# Reading a minibinder's interface with a DUF4148 protein

The starting design is a 79-residue helical minibinder that lays its first helix against a largely helical surface of its target, a DUF4148 domain-containing protein from Nitrospirota. Every structure and change in binding described here is computed, with nothing measured in the lab.

Target sequence: MKQVMWGAALLSVCATSLVFAQAETPRIDQRQANQEKRIDQGIAGGQLNEREATRLNNQQEHVNKMEDKAKSDGVVTKKERARISHAQDRTSRHIARQKHDR

Starting design: SPNLTFLMILILLFIRNTARSLKYIGSILERLAAGEDPEETLKELEKAIRDLEEMVRESMAKIMEYAEKAKEEIKRENQ

Modelled complex:
């Protein structure tokens, strides 16, 4: 009885993890965290003014929404991953440009 | 007020980064429940928790700094 209940619990966790893993975007998530840390550092170092920081934060929010929408479909396609990655590249370049212009 | 704007952005960044860290920790906990390489997964969990603690400490220090700057700005305005 205990073994059957434990087996059912393990199967449920495994099934949930497999579905969740298919929807996971760990590389995209890490890149978003890195970009937000760069914005934080730019504020702390005086490299970004308030307008620039607001603009970059809004750009990050847009990418977050693209990611959320892609995940809501149940599977993140190669095309969606490429679009999000391209948007992340644009944000990374904008952060670098704004910091150097100071 | 620029200090209030910076404070709000720093808080938003902290909230989003904390949410991402917690999601990552949650995925580690799922792997532990599944019995995947428990010794390695526990090491990964410990590191993730320590990284979160460090990020929280650093972010709170910045938030408190800009909160104090905003308070001084408001105080000068009311004089």
């Amino acid at each position: 009885m205990k073994q059957v209940m434990w087996g059912a619990a393990l199967l449920s966790v495994c099934a949930t993890s497999l579905v969740f893993a298919q929807a996971e975007t760990p590389r995209i998530d890490q890149r978003q965290a890195n970009q937000e840390k760069r914005i934080d550092q730019g504020i702390a170092g005086g490299q970004l003014n308030e307008r620039e920081a607001t603009r970059l934060n809004n750009q990050q929010e847009h990418v977050n929404k693209m990611e959320d929408k892609a995940k809501s479909d149940g599977v993140v396609t190669k095309k969606e991953r490429a679009r999000i990655s391209h948007a992340q590249d644009r944000t990374s370049r904008h952060i670098a440009r704004q910091k150097h212009d100071r | 007020s620029p200090n209030l704007t910076f404070l709000m952005i720093l808080i938003l960044l902290f909230i989003r980064n904390t949410a991402r860290s917690l999601k990552y920790i949650g995925s580690i906990l799922e792997r532990l429940a599944a019995g995947e390489d428990p010794e390695e997964t526990l090491k990964e969990l410990e590191k993730a928790i320590r990284d979160l603690e460090e990020m929280v400490r650093e972010s709170m220090a910045k938030i408190m700094e800009y909160a104090e700057k905003a308070k001084e700005e408001i105080k000068r305005e009311n004089q």

The binder's P2 and T5 rest against target E50, while its F6, I9, L10 and L13 form a hydrophobic stripe around target I43. Farther along, binder R16 and R20 meet acidic and polar groups. From the binder's second helix, K62 reaches target D40, and Y66 hydrogen-bonds to the backbone of target I43.

Each candidate is made from and compared with the working design, the best so far, which is initially the starting design.

## 1. R16L and E30W

Is complex formation favoured or disfavoured by R16L with E30W?

Prediction: Strongly disfavoured. Binder R16 forms salt bridges with target E36 and E61 and a hydrogen bond to target N57, all impossible for leucine. Binder E30 merely lies near a like charge, target E24. The candidate has no reliable placement on the target, plausibly through losing arginine, although the two mutations are not separated.

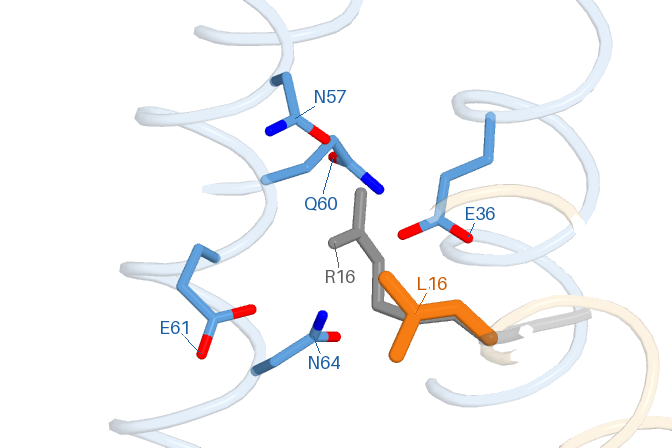
R16L overlaid on the earlier pose, with the old side chain in gray, the new one in orange and target E36, N57, Q60, E61 and N64 in blue. These views use one predicted model apiece and draw its polar contacts as dashes; the description keeps to bonds found in a majority of the models.

## 2. R16E

Gain, loss or no change from R16E?

Prediction: A large loss. No convincing complex emerges. Glutamate puts a negative charge where arginine bridged target E36 and E61, probably turning attraction into repulsion.

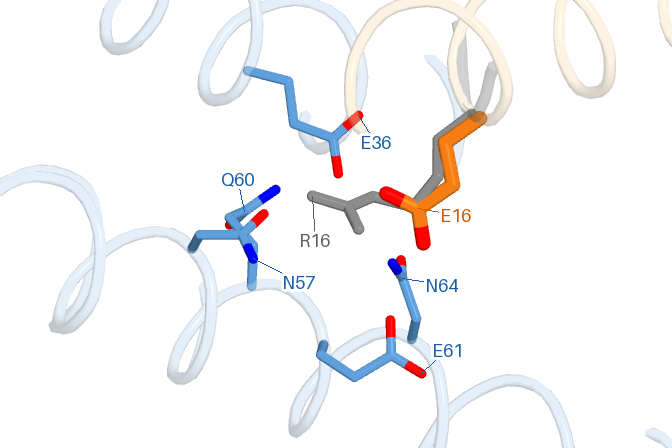
R16E overlaid on the earlier pose, beside target E36, N57 and E61.

## 3. L10N

How would L10N change the interaction with the target?

Prediction: It would weaken it greatly. Binder L10 nestles against target D40 and I43, and with asparagine the binder's position becomes uncertain. A polar amide is probably a poor partner for the target's isoleucine.

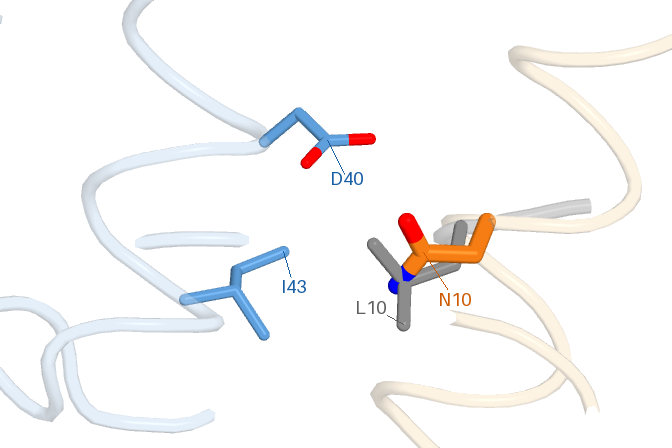
L10N overlaid on the earlier pose, beside target D40 and I43.

## 4. F6H

Does F6H favour or disfavour complex formation?

Prediction: It strongly disfavours it. Binder F6 covers target I43, N49, E50 and A53, whereas the histidine version finds no dependable fit. Histidine keeps a ring but may be too polar for this patch.

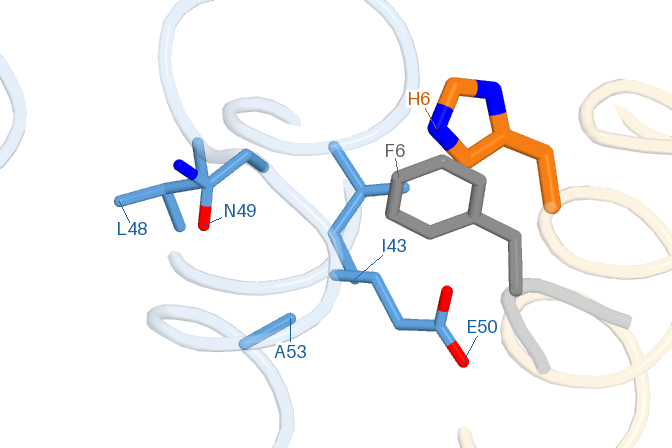
F6H with target I43, L48, N49, E50 and A53.

## 5. K62N

Is K62N a gain, a loss or no change?

Prediction: A large gain. On the binder's second helix, lysine's salt bridge with target D40 gives way to a hydrogen bond from asparagine. Binder T5 also picks up a hydrogen bond to target E50. A shorter, less flexible side chain may fit better, though the contacts do not explain so large an effect. K62N enters the working design.

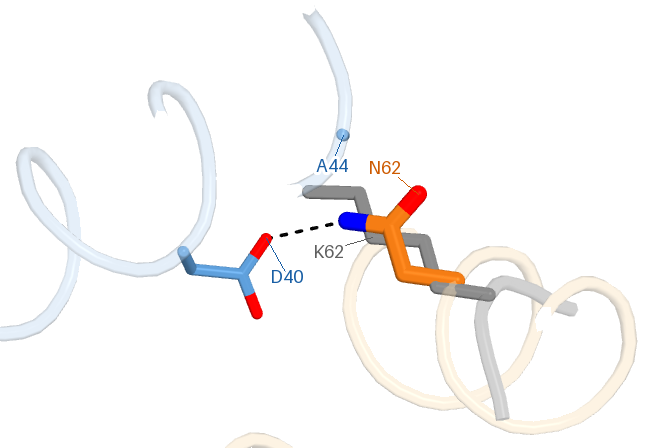
K62N with target D40 and A44.

## 6. R16A

What would R16A do to the interaction?

Prediction: It would weaken it sharply. Alanine has neither the reach nor the charge to replace arginine's links to target E36, N57 and E61, and no clear binding mode remains. Since alanine adds no bulk or repulsion, the missing arginine seems to be the problem.

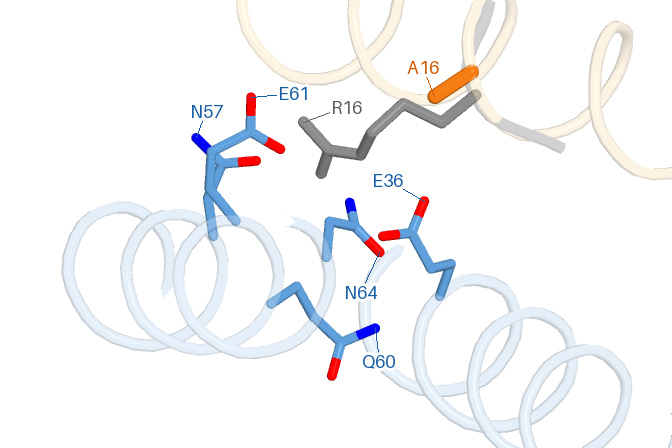
R16A overlaid on the earlier pose, beside target E36, N57 and E61.

## 7. I9E

Is complex formation favoured or disfavoured by I9E?

Prediction: Strongly disfavoured. Binder I9 tucks against target I43, A53 and N57, and glutamate leaves the complex poorly defined. Burying a charge in this partly hydrophobic spot is likely costly.

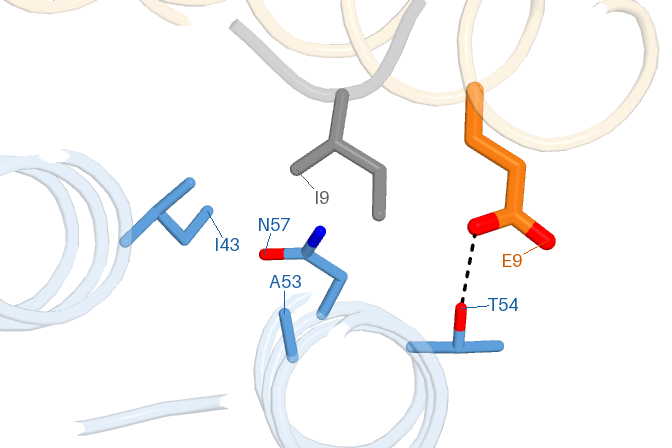
I9E with target I43, A53, T54 and N57.

## 8. L12F

Gain, loss or no change from L12F?

Prediction: A loss. Binder L12 only grazes target N57 at the edge of the interface, and phenylalanine does the same. The contacts leave this decline unexplained.

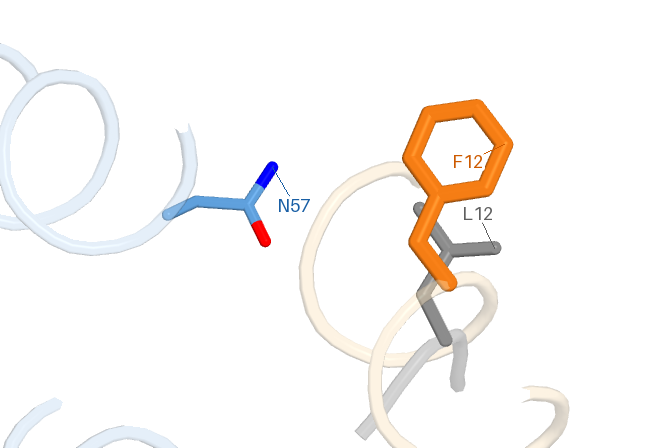
L12F with target N57.

## 9. L12K and Y24K

How would L12K with Y24K change the interaction?

Prediction: It would strengthen it. Where leucine brushed target N57, binder K12 forms a salt bridge with target E61. Binder Y24 had no consistent partner, while K24 hydrogen-bonds to target Q30. Either new polar contact could help, so the credit belongs to the pair, and both are carried forward.

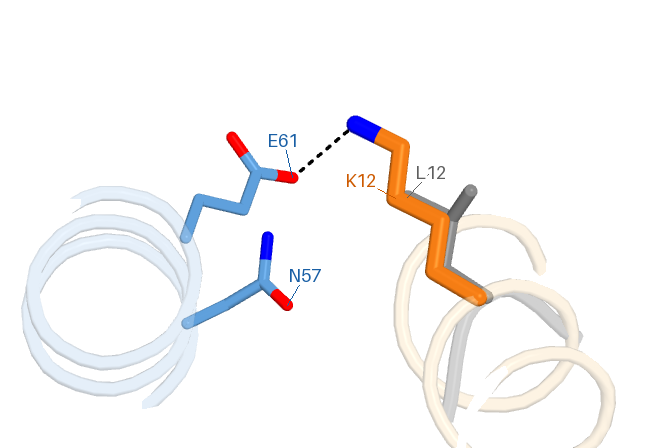
L12K with target N57 and E61.

## 10. R16K

Does R16K favour or disfavour the complex?

Prediction: It strongly disfavours it. In the working design, binder R16 lies against target E36 and forms a salt bridge with it. Lysine keeps the charge, yet the binder cannot be placed reliably. Arginine's longer reach and flat, hydrogen-bonding guanidinium group probably matter too.

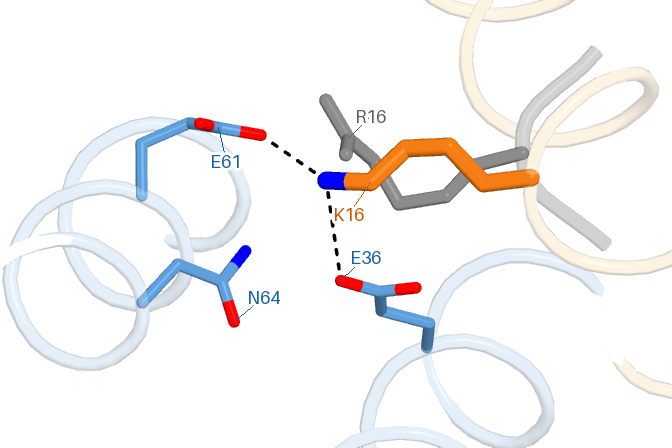
R16K with target E36, E61 and N64.

## 11. T5K and I9Y

Do T5K and I9Y bring a gain, a loss or no change?

Prediction: A large loss. Binder T5 hydrogen-bonds to target E50, and binder I9 fits among target I43, A53, T54 and N57. With both replaced, no trustworthy arrangement appears. Tyrosine may be too bulky here, but the lysine could also contribute.

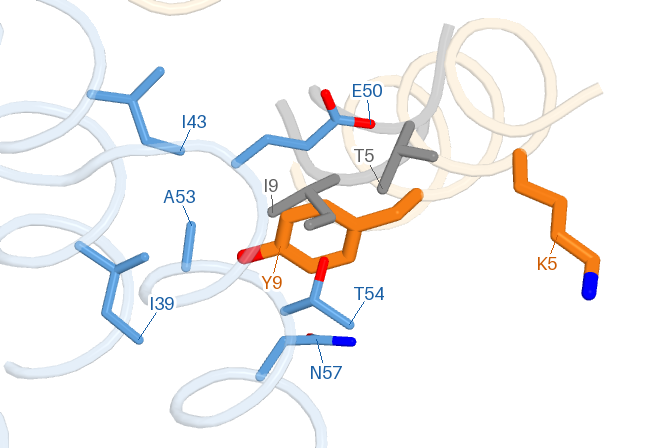
I9Y and T5K with target I39, I43, E50, A53, T54 and N57.

## 12. K12Q

How would K12Q affect the interaction?

Prediction: It likely wouldn't change it. The salt bridge with target E61 is exchanged for a hydrogen bond to target N57, suggesting that binder position 12 does not need a charge. The working design keeps K12.

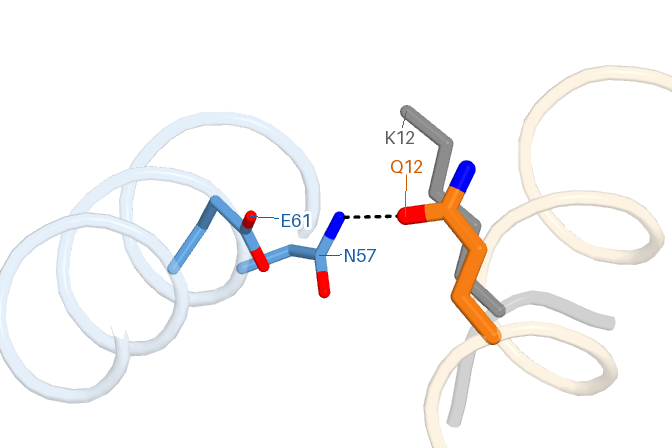
K12Q with target N57 and E61.

## 13. F6H and I9S

Is complex formation favoured or disfavoured by F6H with I9S?

Prediction: Strongly disfavoured. Binder F6 and I9 both press against target I43 and A53, and their more polar replacements yield no well-defined complex. F6H was damaging alone, so serine's share is unknown.

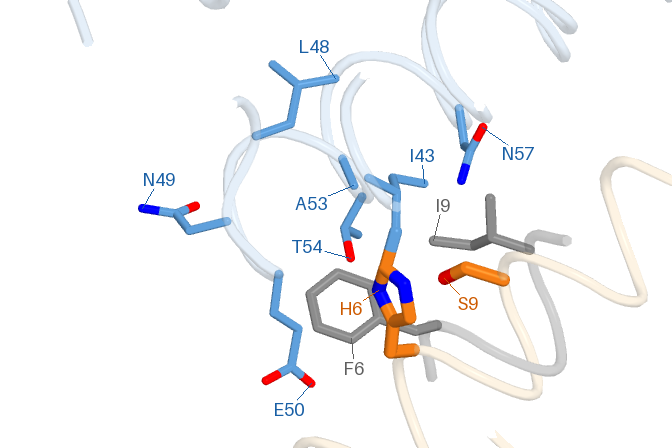
F6H and I9S with target I43, E50, A53, T54 and N57.

## 14. F6L

Gain, loss or no change from F6L?

Prediction: A gain. Leucine keeps the contacts with target I43 and E50 and gives up those with target N49 and A53. Touching less does not itself explain the improvement, but leucine stays hydrophobic, unlike histidine, and may sit more comfortably than a ring. F6L joins the working design.

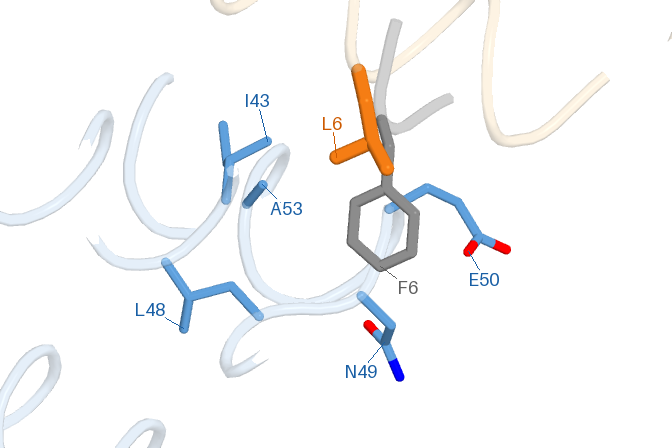
F6L with target I43, L48, N49, E50 and A53.

## 15. R20N

What would R20N do to the interaction?

Prediction: It would weaken it. Binder R20 now forms salt bridges with target D29 and E67, lies along target Q32 and A33, and hydrogen-bonds to target N64. Asparagine only rests against target D29, and binder N17 loses contact with target A33. The short, neutral side chain apparently cannot span this site.

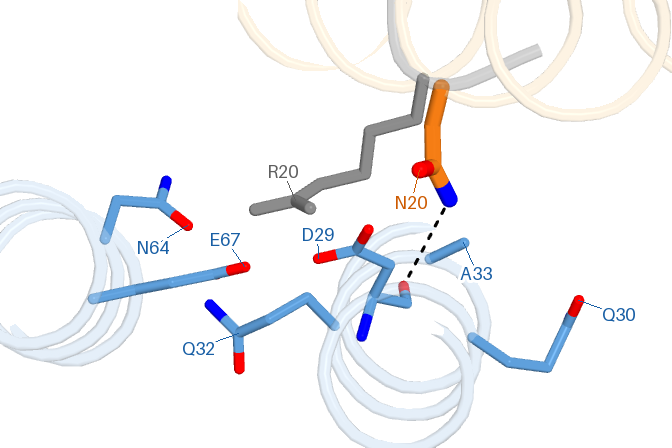
R20N with target D29, Q32, A33, N64 and E67.

## 16. E30L

Does E30L favour or disfavour complex formation?

Prediction: Neither; formation is about the same. Binder E30 touches target L18 and sits near the negative charge of target E24, while leucine just skims target F20. Removing the possible repulsion brings no evident benefit at this peripheral site, and binder E30 stays.

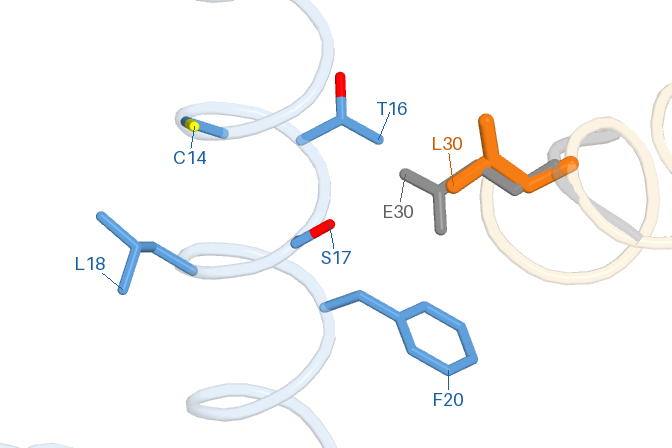
E30L with target C14, T16, S17, L18 and F20.

## 17. R16H and L29S

Gain, loss or no change from R16H with L29S?

Prediction: A loss. Histidine makes only glancing contact with target E36 and N64, in place of arginine's salt bridges to target E36 and E61 and hydrogen bond to target N57. Binder position 29 has no lasting target contact before or after. That points to R16H, though an effect of serine on the helix cannot be excluded.

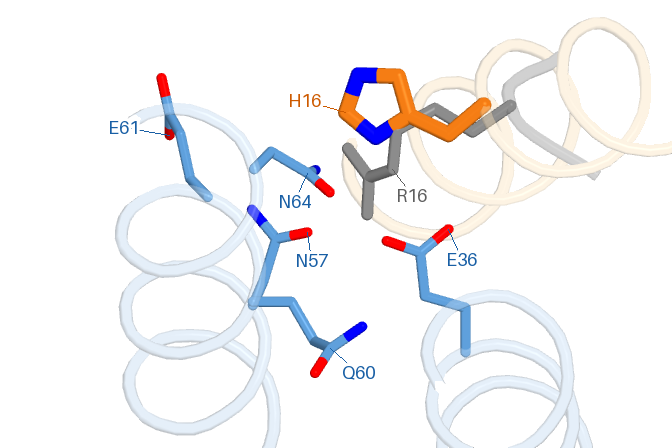
R16H with target E36, N57, Q60, E61 and N64.

## 18. L6S and L10H

How would L6S with L10H change the interaction?

Prediction: It would weaken it greatly. Binder L6 meets target I43 and E50, and binder L10 meets target D40 and I43. The candidate has no dependable bound position, probably because the two mutations together strip hydrophobic cover from target I43.

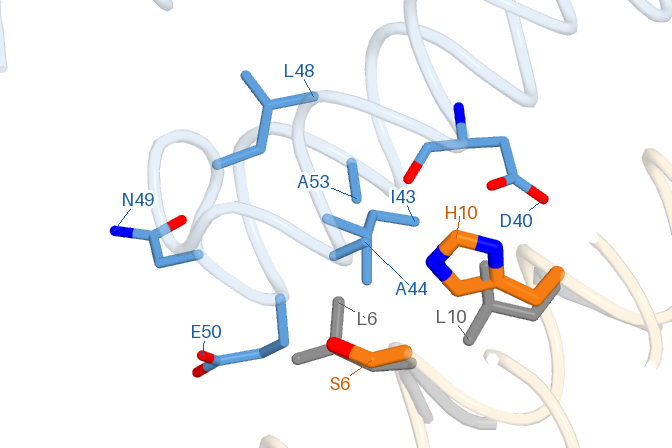
L6S and L10H overlaid on the earlier pose, beside target D40, I43, E50 and A53.

## 19. N17R and E30K

Is complex formation favoured or disfavoured by N17R with E30K?

Prediction: Neither; formation is essentially unaffected. Binder N17 sits against target A33, whereas arginine lies along target E36 and K37 and forms a salt bridge with target D40. Binder K30 loses glutamate's contact with target L18 and finds no regular partner. The effects may be small or may cancel, and neither mutation is kept.

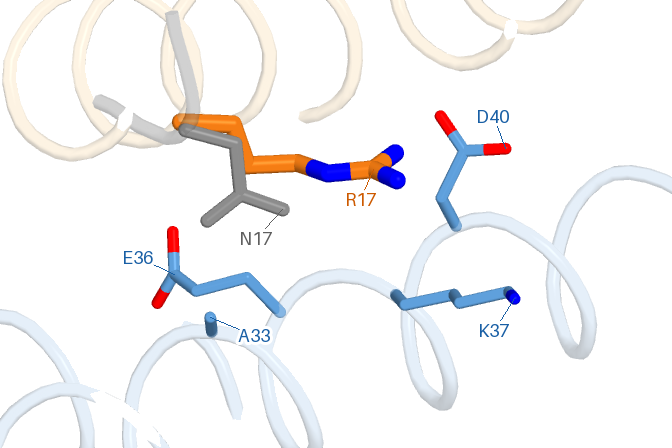
N17R with target A33, E36, K37 and D40.

## The resulting design

The best design overall carries F6L, L12K, Y24K and K62N. Its interface is modelled with confidence, and its predicted binding is far better than that of the starting design.

Final sequence: SPNLTLLMILIKLFIRNTARSLKKIGSILERLAAGEDPEETLKELEKAIRDLEEMVRESMANIMEYAEKAKEEIKRENQ

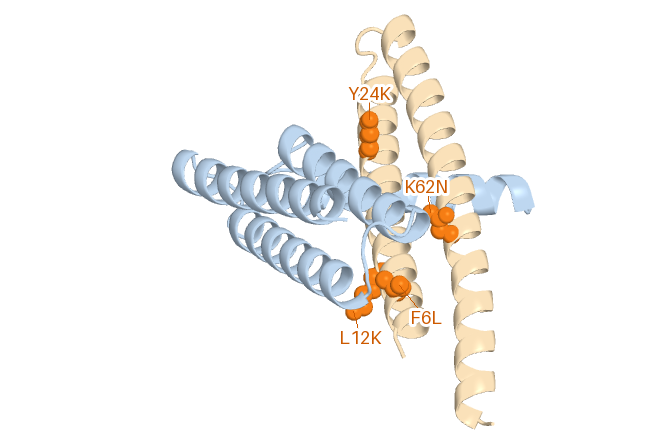
The whole final complex, with the target in pale blue, the binder in pale orange and side chains that differ from the start as orange spheres.

## What this target wants from a binder

The predictions favour a hydrophobic stripe around target I43, with leucine at binder positions 6 and 10 and isoleucine at 9. Binder L13 extends the stripe but is never varied. Avoid polar or charged side chains here.

They also favour arginine at binder position 16, facing target E36 and E61, and at position 20, spanning target D29 and E67. Every candidate that replaces binder R16 fares worse, even with lysine, and asparagine falls short at position 20.

Around this core, the predictions prefer asparagine over lysine at binder position 62, opposite target D40. Lysines at binder positions 12 and 24 help as a pair, although only K12 appears in the final interface. Glutamine serves about as well at 12, while phenylalanine is best avoided. Binder position 30 tolerates leucine, and extra salt bridges are no guarantee of stronger predicted binding.